# Designing a nanobody against DNA recombination-mediator protein A

The surface this nanobody covers on bacterial DNA recombination-mediator protein A centers on two helices, where hydrophobic side chains lie among charged and polar ones.

Target sequence: MSIVGVTGHSNLTDRSIEIVRHEMIDRLRSRSDGLVGMSCLARGADQAFADAVLQLGGVLEVVVPASDYFTAISDPVSRERCDKYLRVAARTVTMPHETSGPVAYLSASKYLIDRCDVLIAVWDGSPPTGGGGTAAAVAYARELGRIIDVVWPEGAVRSG

Starting nanobody: QVQLVESGGGLVQAGASLRLSCAASGSISSSPYMRFGWYRQAPGKQRELVAAIVAGIGRTNYADSVKGRFTISRDRAKNMVYLQMNSLKPEDTAVYYCNFIQLTPDGLYDSWGQGTQVTVSS

This is the structural model for those sequences.
Amino acid sequence: MSIVGVTGHSNLTDRSIEIVRHEMIDRLRSRSDGLVGMSCLARGADQAFADAVLQLGGVLEVVVPASDYFTAISDPVSRERCDKYLRVAARTVTMPHETSGPVAYLSASKYLIDRCDVLIAVWDGSPPTGGGGTAAAVAYARELGRIIDVVWPEGAVRSG
Amino acid sequence: QVQLVESGGGLVQAGASLRLSCAASGSISSSPYMRFGWYRQAPGKQRELVAAIVAGIGRTNYADSVKGRFTISRDRAKNMVYLQMNSLKPEDTAVYYCNFIQLTPDGLYDSWGQGTQVTVSS
Repeated sequence: MSIVGVTGHSNLTDRSIEIVRHEMIDRLRSRSDGLVGMSCLARGADQAFADAVLQLGGVLEVVVPASDYFTAISDPVSRERCDKYLRVAARTVTMPHETSGPVAYLSASKYLIDRCDVLIAVWDGSPPTGGGGTAAAVAYARELGRIIDVVWPEGAVRSG
Repeated sequence: QVQLVESGGGLVQAGASLRLSCAASGSISSSPYMRFGWYRQAPGKQRELVAAIVAGIGRTNYADSVKGRFTISRDRAKNMVYLQMNSLKPEDTAVYYCNFIQLTPDGLYDSWGQGTQVTVSS
């Protein structure tokens, strides 16, 4: 059994999401027997990772940063996407926060990093911008001595 | 687009068996991940998962209330999904829905059937 967590940019272009997903599949293939993937289902890296886990026959587990995380999504299409992942997830864990925000996001990241053998970080290497982001999650994982697999393949671009 | 049609529902006495069928048709692509599920909804209650099967690998999941009594299975050649329901109880009375989820380049896509009524009399 391999427990793999994900962190990463949410502002990826559609083409970058496709490229990143394919790269994650390649990197996870050797761990496909007994694969458990932990994701917060944010757009971008988190959902691409969920797709990769499912494609490899793995088990998806969802970490929800706050009680309002999915209901706070204003776009109905985005909410429906999350609902589908939640239906296929084997487990869902909600952090003890009522309201989404940087504190809740970091709490969820720490939760999954504490439990994973490997952290996949979909990350362009940019420095932290104040909390809860990909750089902060990577810093925490490094502090704990977790194996970190940075994924930023050729052609990956942030959308803003 | 995938269309799902359920059949096999009806009125039976407690302790009886029924087999529900779900015929899947339409644009079922060769997807790396496909999951079929049976859900049910009793009057005044929320729709709940009964059983699910991941195509290919065959991994199944069951609600605790039906474990040991219900079995989900798939006939790939016929594009059929079945729910064998044994030792039926009055609390199994519900509309049963077939659900399909597949992974596409744009993420997960799903579809639902219109449902088939199962009524179990005491």

Numbering runs sequentially along each chain rather than following an antibody scheme. All structures and binding effects described here come from computer prediction, not laboratory measurement. Each round makes one substitution in the best design so far and is judged against that design.

## CDR3 and CDR1 against the helices

Q: The binder's L103, in CDR3, rests against the target's D51 and Q55. What follows from L to N at position 103?

A: The substitution is predicted to impair binding severely, and leucine stays. No reliable pose emerges, suggesting that a small polar amide cannot replace leucine's nonpolar bulk, even beside polar target residues.

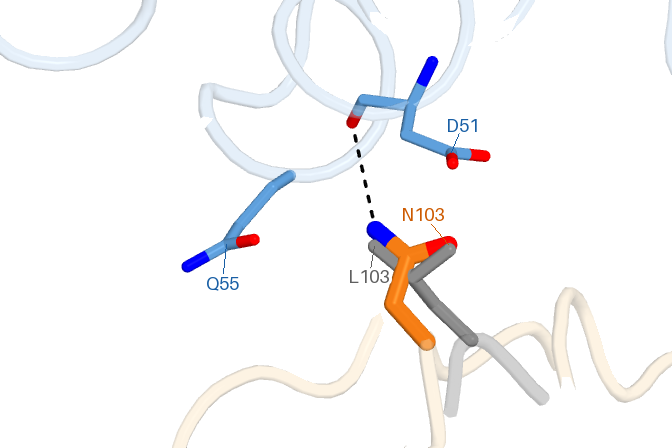
L to N at position 103 near the target's D51 and Q55, with the old side chain gray, the new one orange and target residues blue. Throughout, dashed lines are the polar contacts of just the one model drawn; the text follows the consensus of the predictions, so the two can differ.

Q: In CDR1, R35 only grazes the target's V88. How does R to Y at position 35 fare?

A: It underperforms badly in silico and is dropped. The tyrosine lies against the target's R87 and V88, but the pose shifts: the binder's W112 leaves R87, and its D110 approaches the target's like-charged E80. These costs may outweigh the added packing.

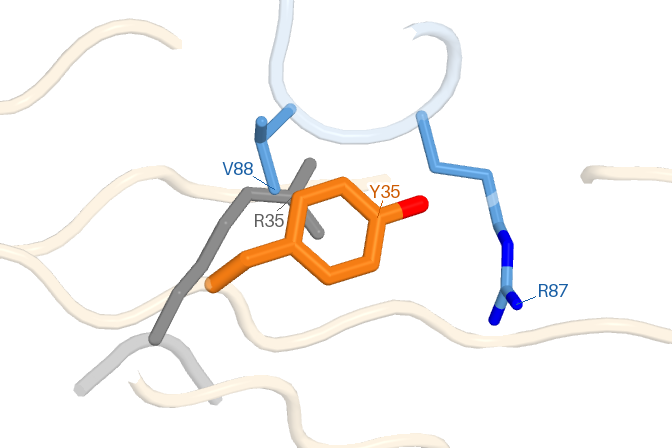
R to Y at position 35, with the target's R87 and V88.

Q: What about R to V at position 35, a smaller replacement for that light touch on V88?

A: Valine is computed to be highly unfavorable, so arginine remains. The complex has no dependable placement. Since both a large and a small uncharged residue fall short, arginine's reach or charge probably matters more than its slight contact implies.

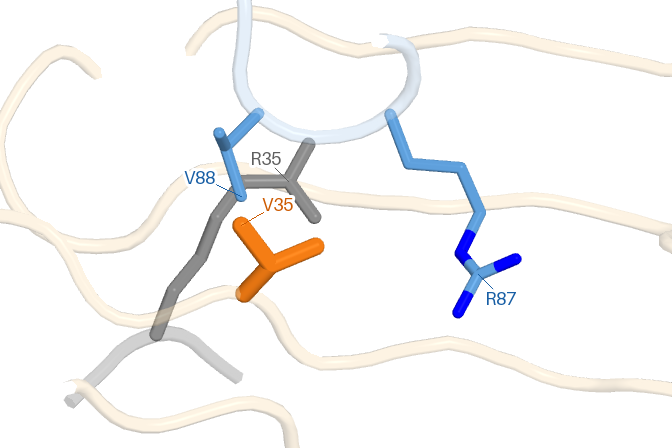
R to V at position 35, beside the target's R87 and V88.

## Along the CDR3 loop

Q: The binder's D106 has no consistent contact with the target. What does D to V at position 106 do?

A: It is predicted to improve binding and is carried forward. In a shifted pose, the backbones of V106 and P105 hydrogen-bond to the target's R81 and R21, respectively, and framework Y39 meets the target's R87, although D110 nears E80. Because the new bonds use the backbone, valine may act by reseating the loop.

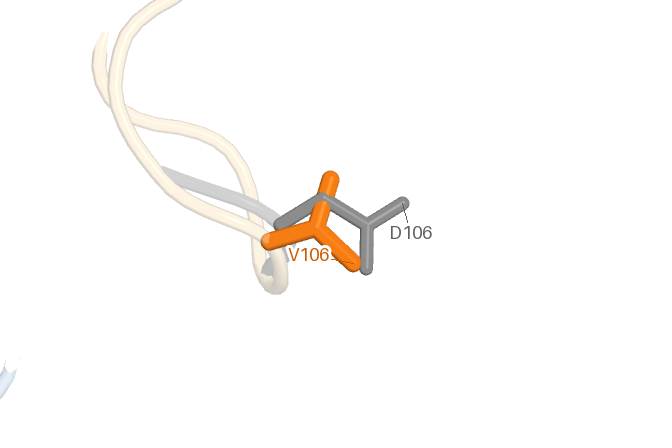
D to V at position 106, with no target residue near enough to draw.

Q: L103 lies against the target's D51 and Q55. How does its isomer compare, with L to I at position 103?

A: Isoleucine underperforms in silico, and leucine is retained. The new side chain keeps both contacts and adds the target's L54, but the binder moves, and its Y33 trades L54 and V88 for Q55. Together with the asparagine result, this suggests that shape matters here as well as hydrophobicity.

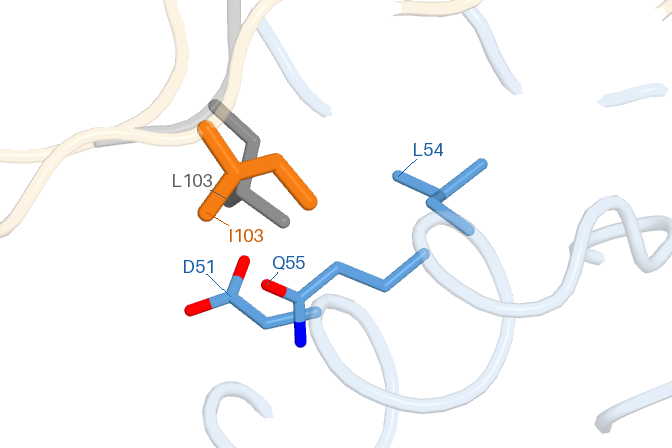
L to I at position 103, with the target's D51, L54 and Q55.

Q: The binder's G107 brushes the target's D51 and Y85. What comes of G to R at position 107?

A: Arginine is predicted to destabilize the complex greatly and is discarded. No trustworthy pose is found. Despite the nearby acid, the loop may need glycine's small size or backbone flexibility.

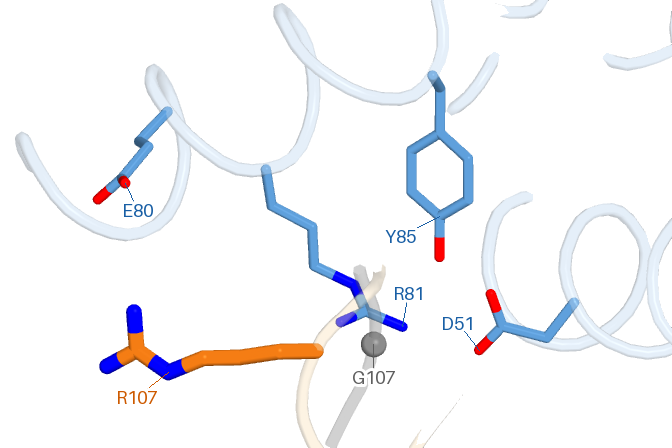
G to R at position 107, among the target's D51, E80, R81 and Y85.

Q: L108 nestles against the target's L54, K84 and Y85, and its backbone hydrogen-bonds to K84. What is the effect of L to T at position 108?

A: Predicted binding is heavily impaired, so leucine stays. The binder finds no convincing position, probably because threonine is too short and polar to cover this largely nonpolar patch.

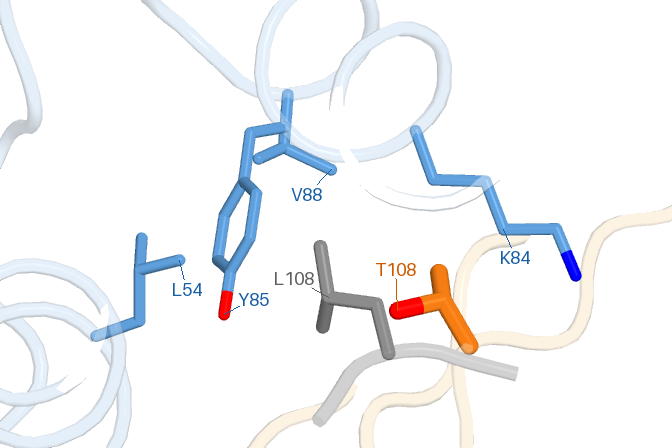
L to T at position 108, with the target's L54, K84, Y85 and V88.

Q: The binder's I101 leans on the target's V88. How does I to M at position 101 turn out?

A: Methionine outperforms isoleucine in silico and joins V106 in the best design so far. It touches both L54 and V88, plausibly because its longer, flexible chain can bridge the helices. As the pose adjusts, the binder's Y33 leaves those residues to hydrogen-bond with Q55, and Y39 bonds to the V88 backbone.

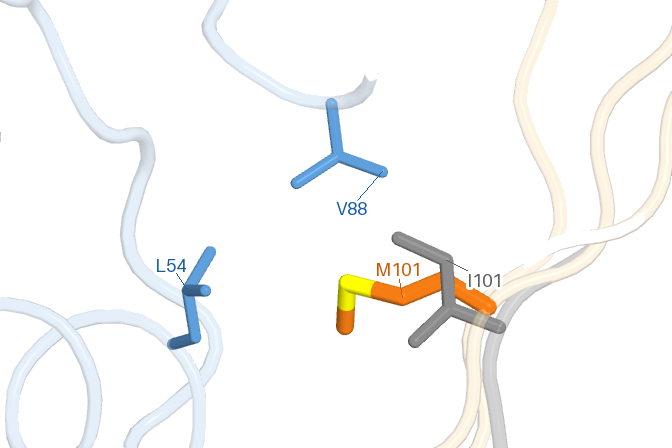
I to M at position 101 near the target's L54 and V88, with the old binder laid onto the new pose.

## CDR2 at the rim

Q: The binder's A55 makes no lasting contact with the target. What happens with A to P at position 55?

A: Proline is predicted to stabilize the complex and is kept. It makes no steady contact either, but the binder's R35 gains a hydrogen bond to the target's V88 backbone, while the binder's V54 eases away from the target's G57. Proline may stiffen CDR2 and so influence its neighbors.

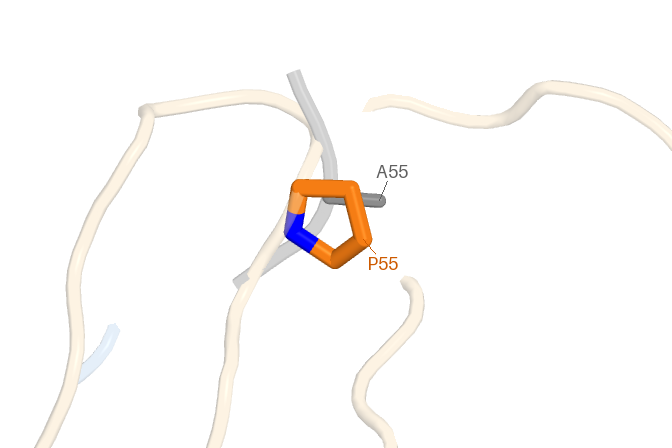
A to P at position 55, with no target residue close enough to show.

Q: The binder's V54 now only skims the target's G57. What does V to S at position 54 bring?

A: The substitution is computed to be about neutral, and valine stays. Serine skims G57 just as lightly, so this position seems to contribute little with either side chain.

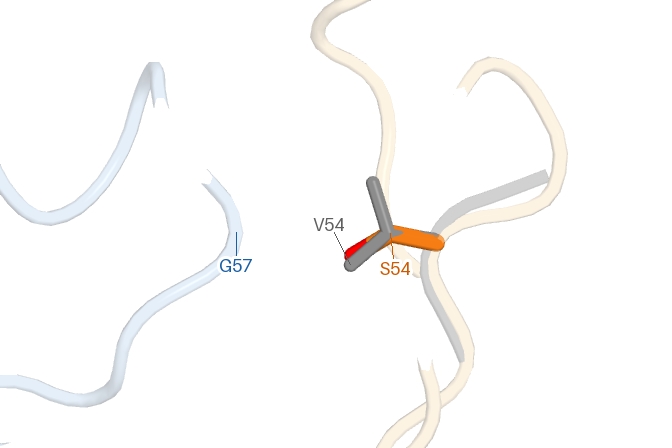
V to S at position 54, next to the target's G57.

## Around the target's Q55, R87 and V88

Q: In CDR3, D110 forms a salt bridge with the target's R87 and touches V88. How does D to Y at position 110 fare?

A: It is computed to be strongly unfavorable and is set aside. The prediction yields no credible pose. Tyrosine removes the charge that complements R87 and adds bulk, and either could be responsible.

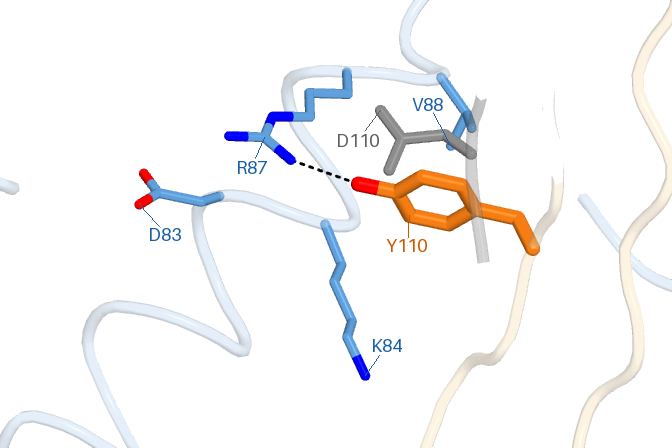
D to Y at position 110, with the target's D83, K84, R87 and V88.

Q: In CDR1, Y33 both hydrogen-bonds to the target's Q55 and lies against it. What follows from Y to D at position 33?

A: Aspartate is predicted to impair binding sharply, so tyrosine remains. The hydrogen bond to Q55 survives, but the packing goes, as do the bonds from the binder's R35 and L49 to the target's V88 and A90 backbones. A hydrogen bond alone appears insufficient here.

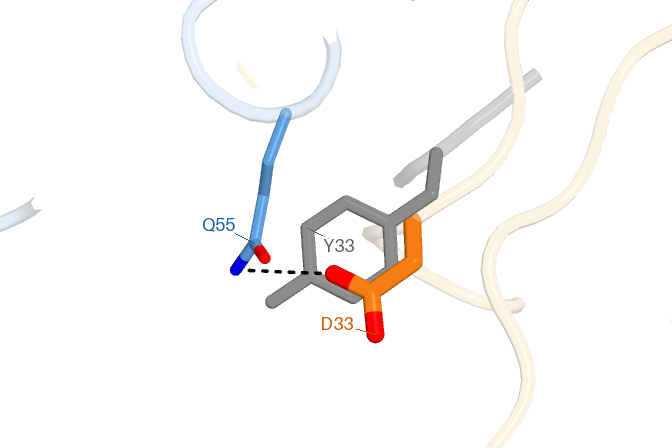
Y to D at position 33, beside the target's Q55.

Q: The binder's N99, in CDR3, makes only glancing contact with the target's V88. What does N to I at position 99 do?

A: Isoleucine underperforms by a wide margin in silico and is not kept. No reliable arrangement appears. Although V88 is hydrophobic, asparagine's compact polar group may be needed to support the loop.

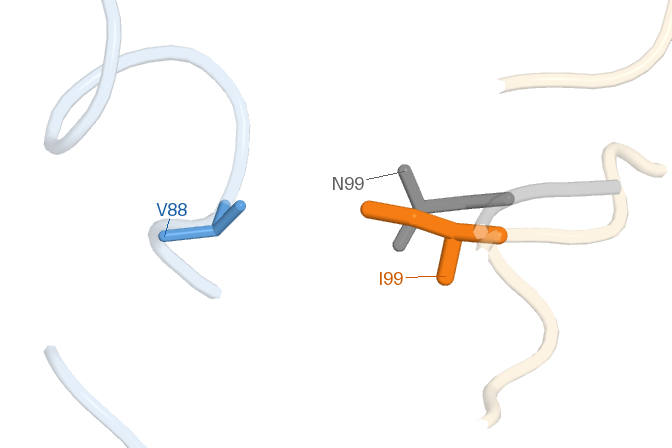
N to I at position 99, near the target's V88.

Q: Y33 supplies both packing and a hydrogen bond to the target's Q55. How does Y to Q at position 33 compare?

A: Glutamine is predicted to destabilize the complex substantially and is dropped. It rests against Q55 without the hydrogen bond, and R35 again loses its bond to the V88 backbone. Aspartate and glutamine each preserve only part of tyrosine's role, suggesting that both parts matter.

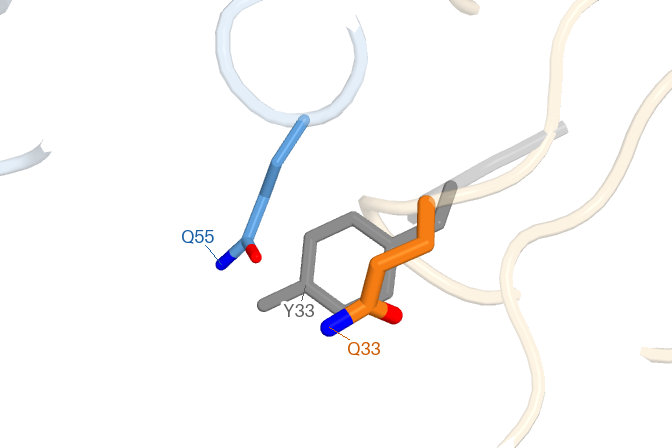
Y to Q at position 33, with the target's Q55.

Q: N99 lightly touches the target's V88. What results from N to Q at position 99, which lengthens the amide side chain?

A: The computed effect is very unfavorable, and asparagine stays. Glutamine touches V88 just as faintly, while L49 loses its backbone bond to the target's A90 and D110 slips off V88. The local contact does not explain this, but both replacements are bulkier than asparagine, so space may be tight.

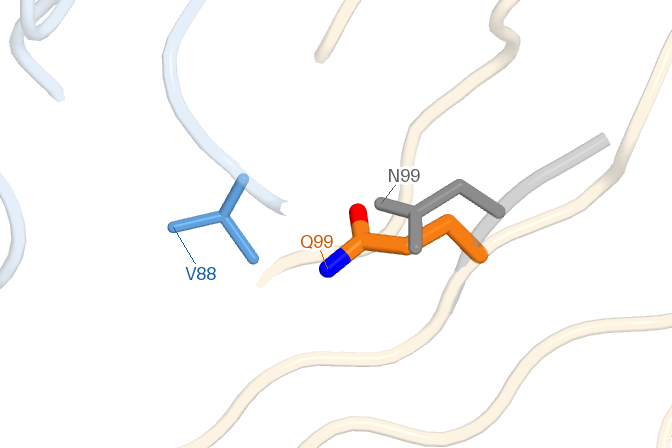
N to Q at position 99, beside the target's V88.

## What this target wants

The overall best design combines D to V at position 106, I to M at position 101 and A to P at position 55. It far outperforms the starting nanobody in silico, with a confidently predicted interface.

Final nanobody: QVQLVESGGGLVQAGASLRLSCAASGSISSSPYMRFGWYRQAPGKQRELVAAIVPGIGRTNYADSVKGRFTISRDRAKNMVYLQMNSLKPEDTAVYYCNFMQLTPVGLYDSWGQGTQVTVSS

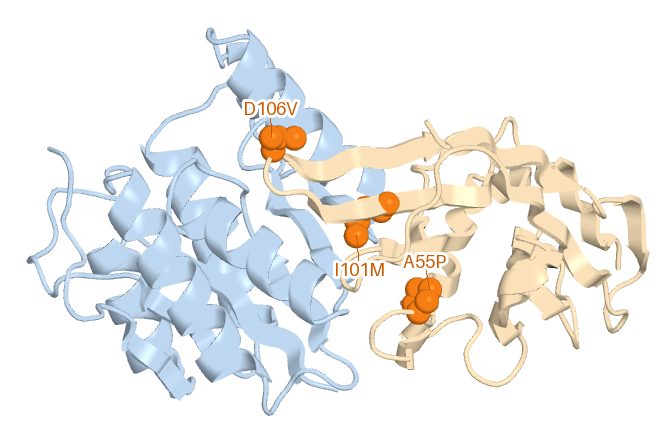
The whole final complex, with the target pale blue, the binder pale orange and side chains that differ from the start as orange spheres.

The predictions favor a hydrophobic CDR3 core, with M101 spanning the target's L54 and V88, L103 on L54 and Q55, and L108 on K84, Y85 and V88. Around it, they favor an acid at binder position 110 to pair with R87, tyrosine at 33 to pack and bond with Q55, and arginine at 35 to reach the V88 backbone. The binder's Y39, Q46, L49, R59, N61 and W112 extend the interface, though no round tests them.

At the binder's edges, the predictions favor valine at 106 and proline at 55, and tolerate serine at 54. They disfavor shorter polar residues at 33, 103 and 108, isoleucine at 103, losing the charged residues at 35 and 110, and enlarging G107 or N99, however slight those two residues' contacts appear.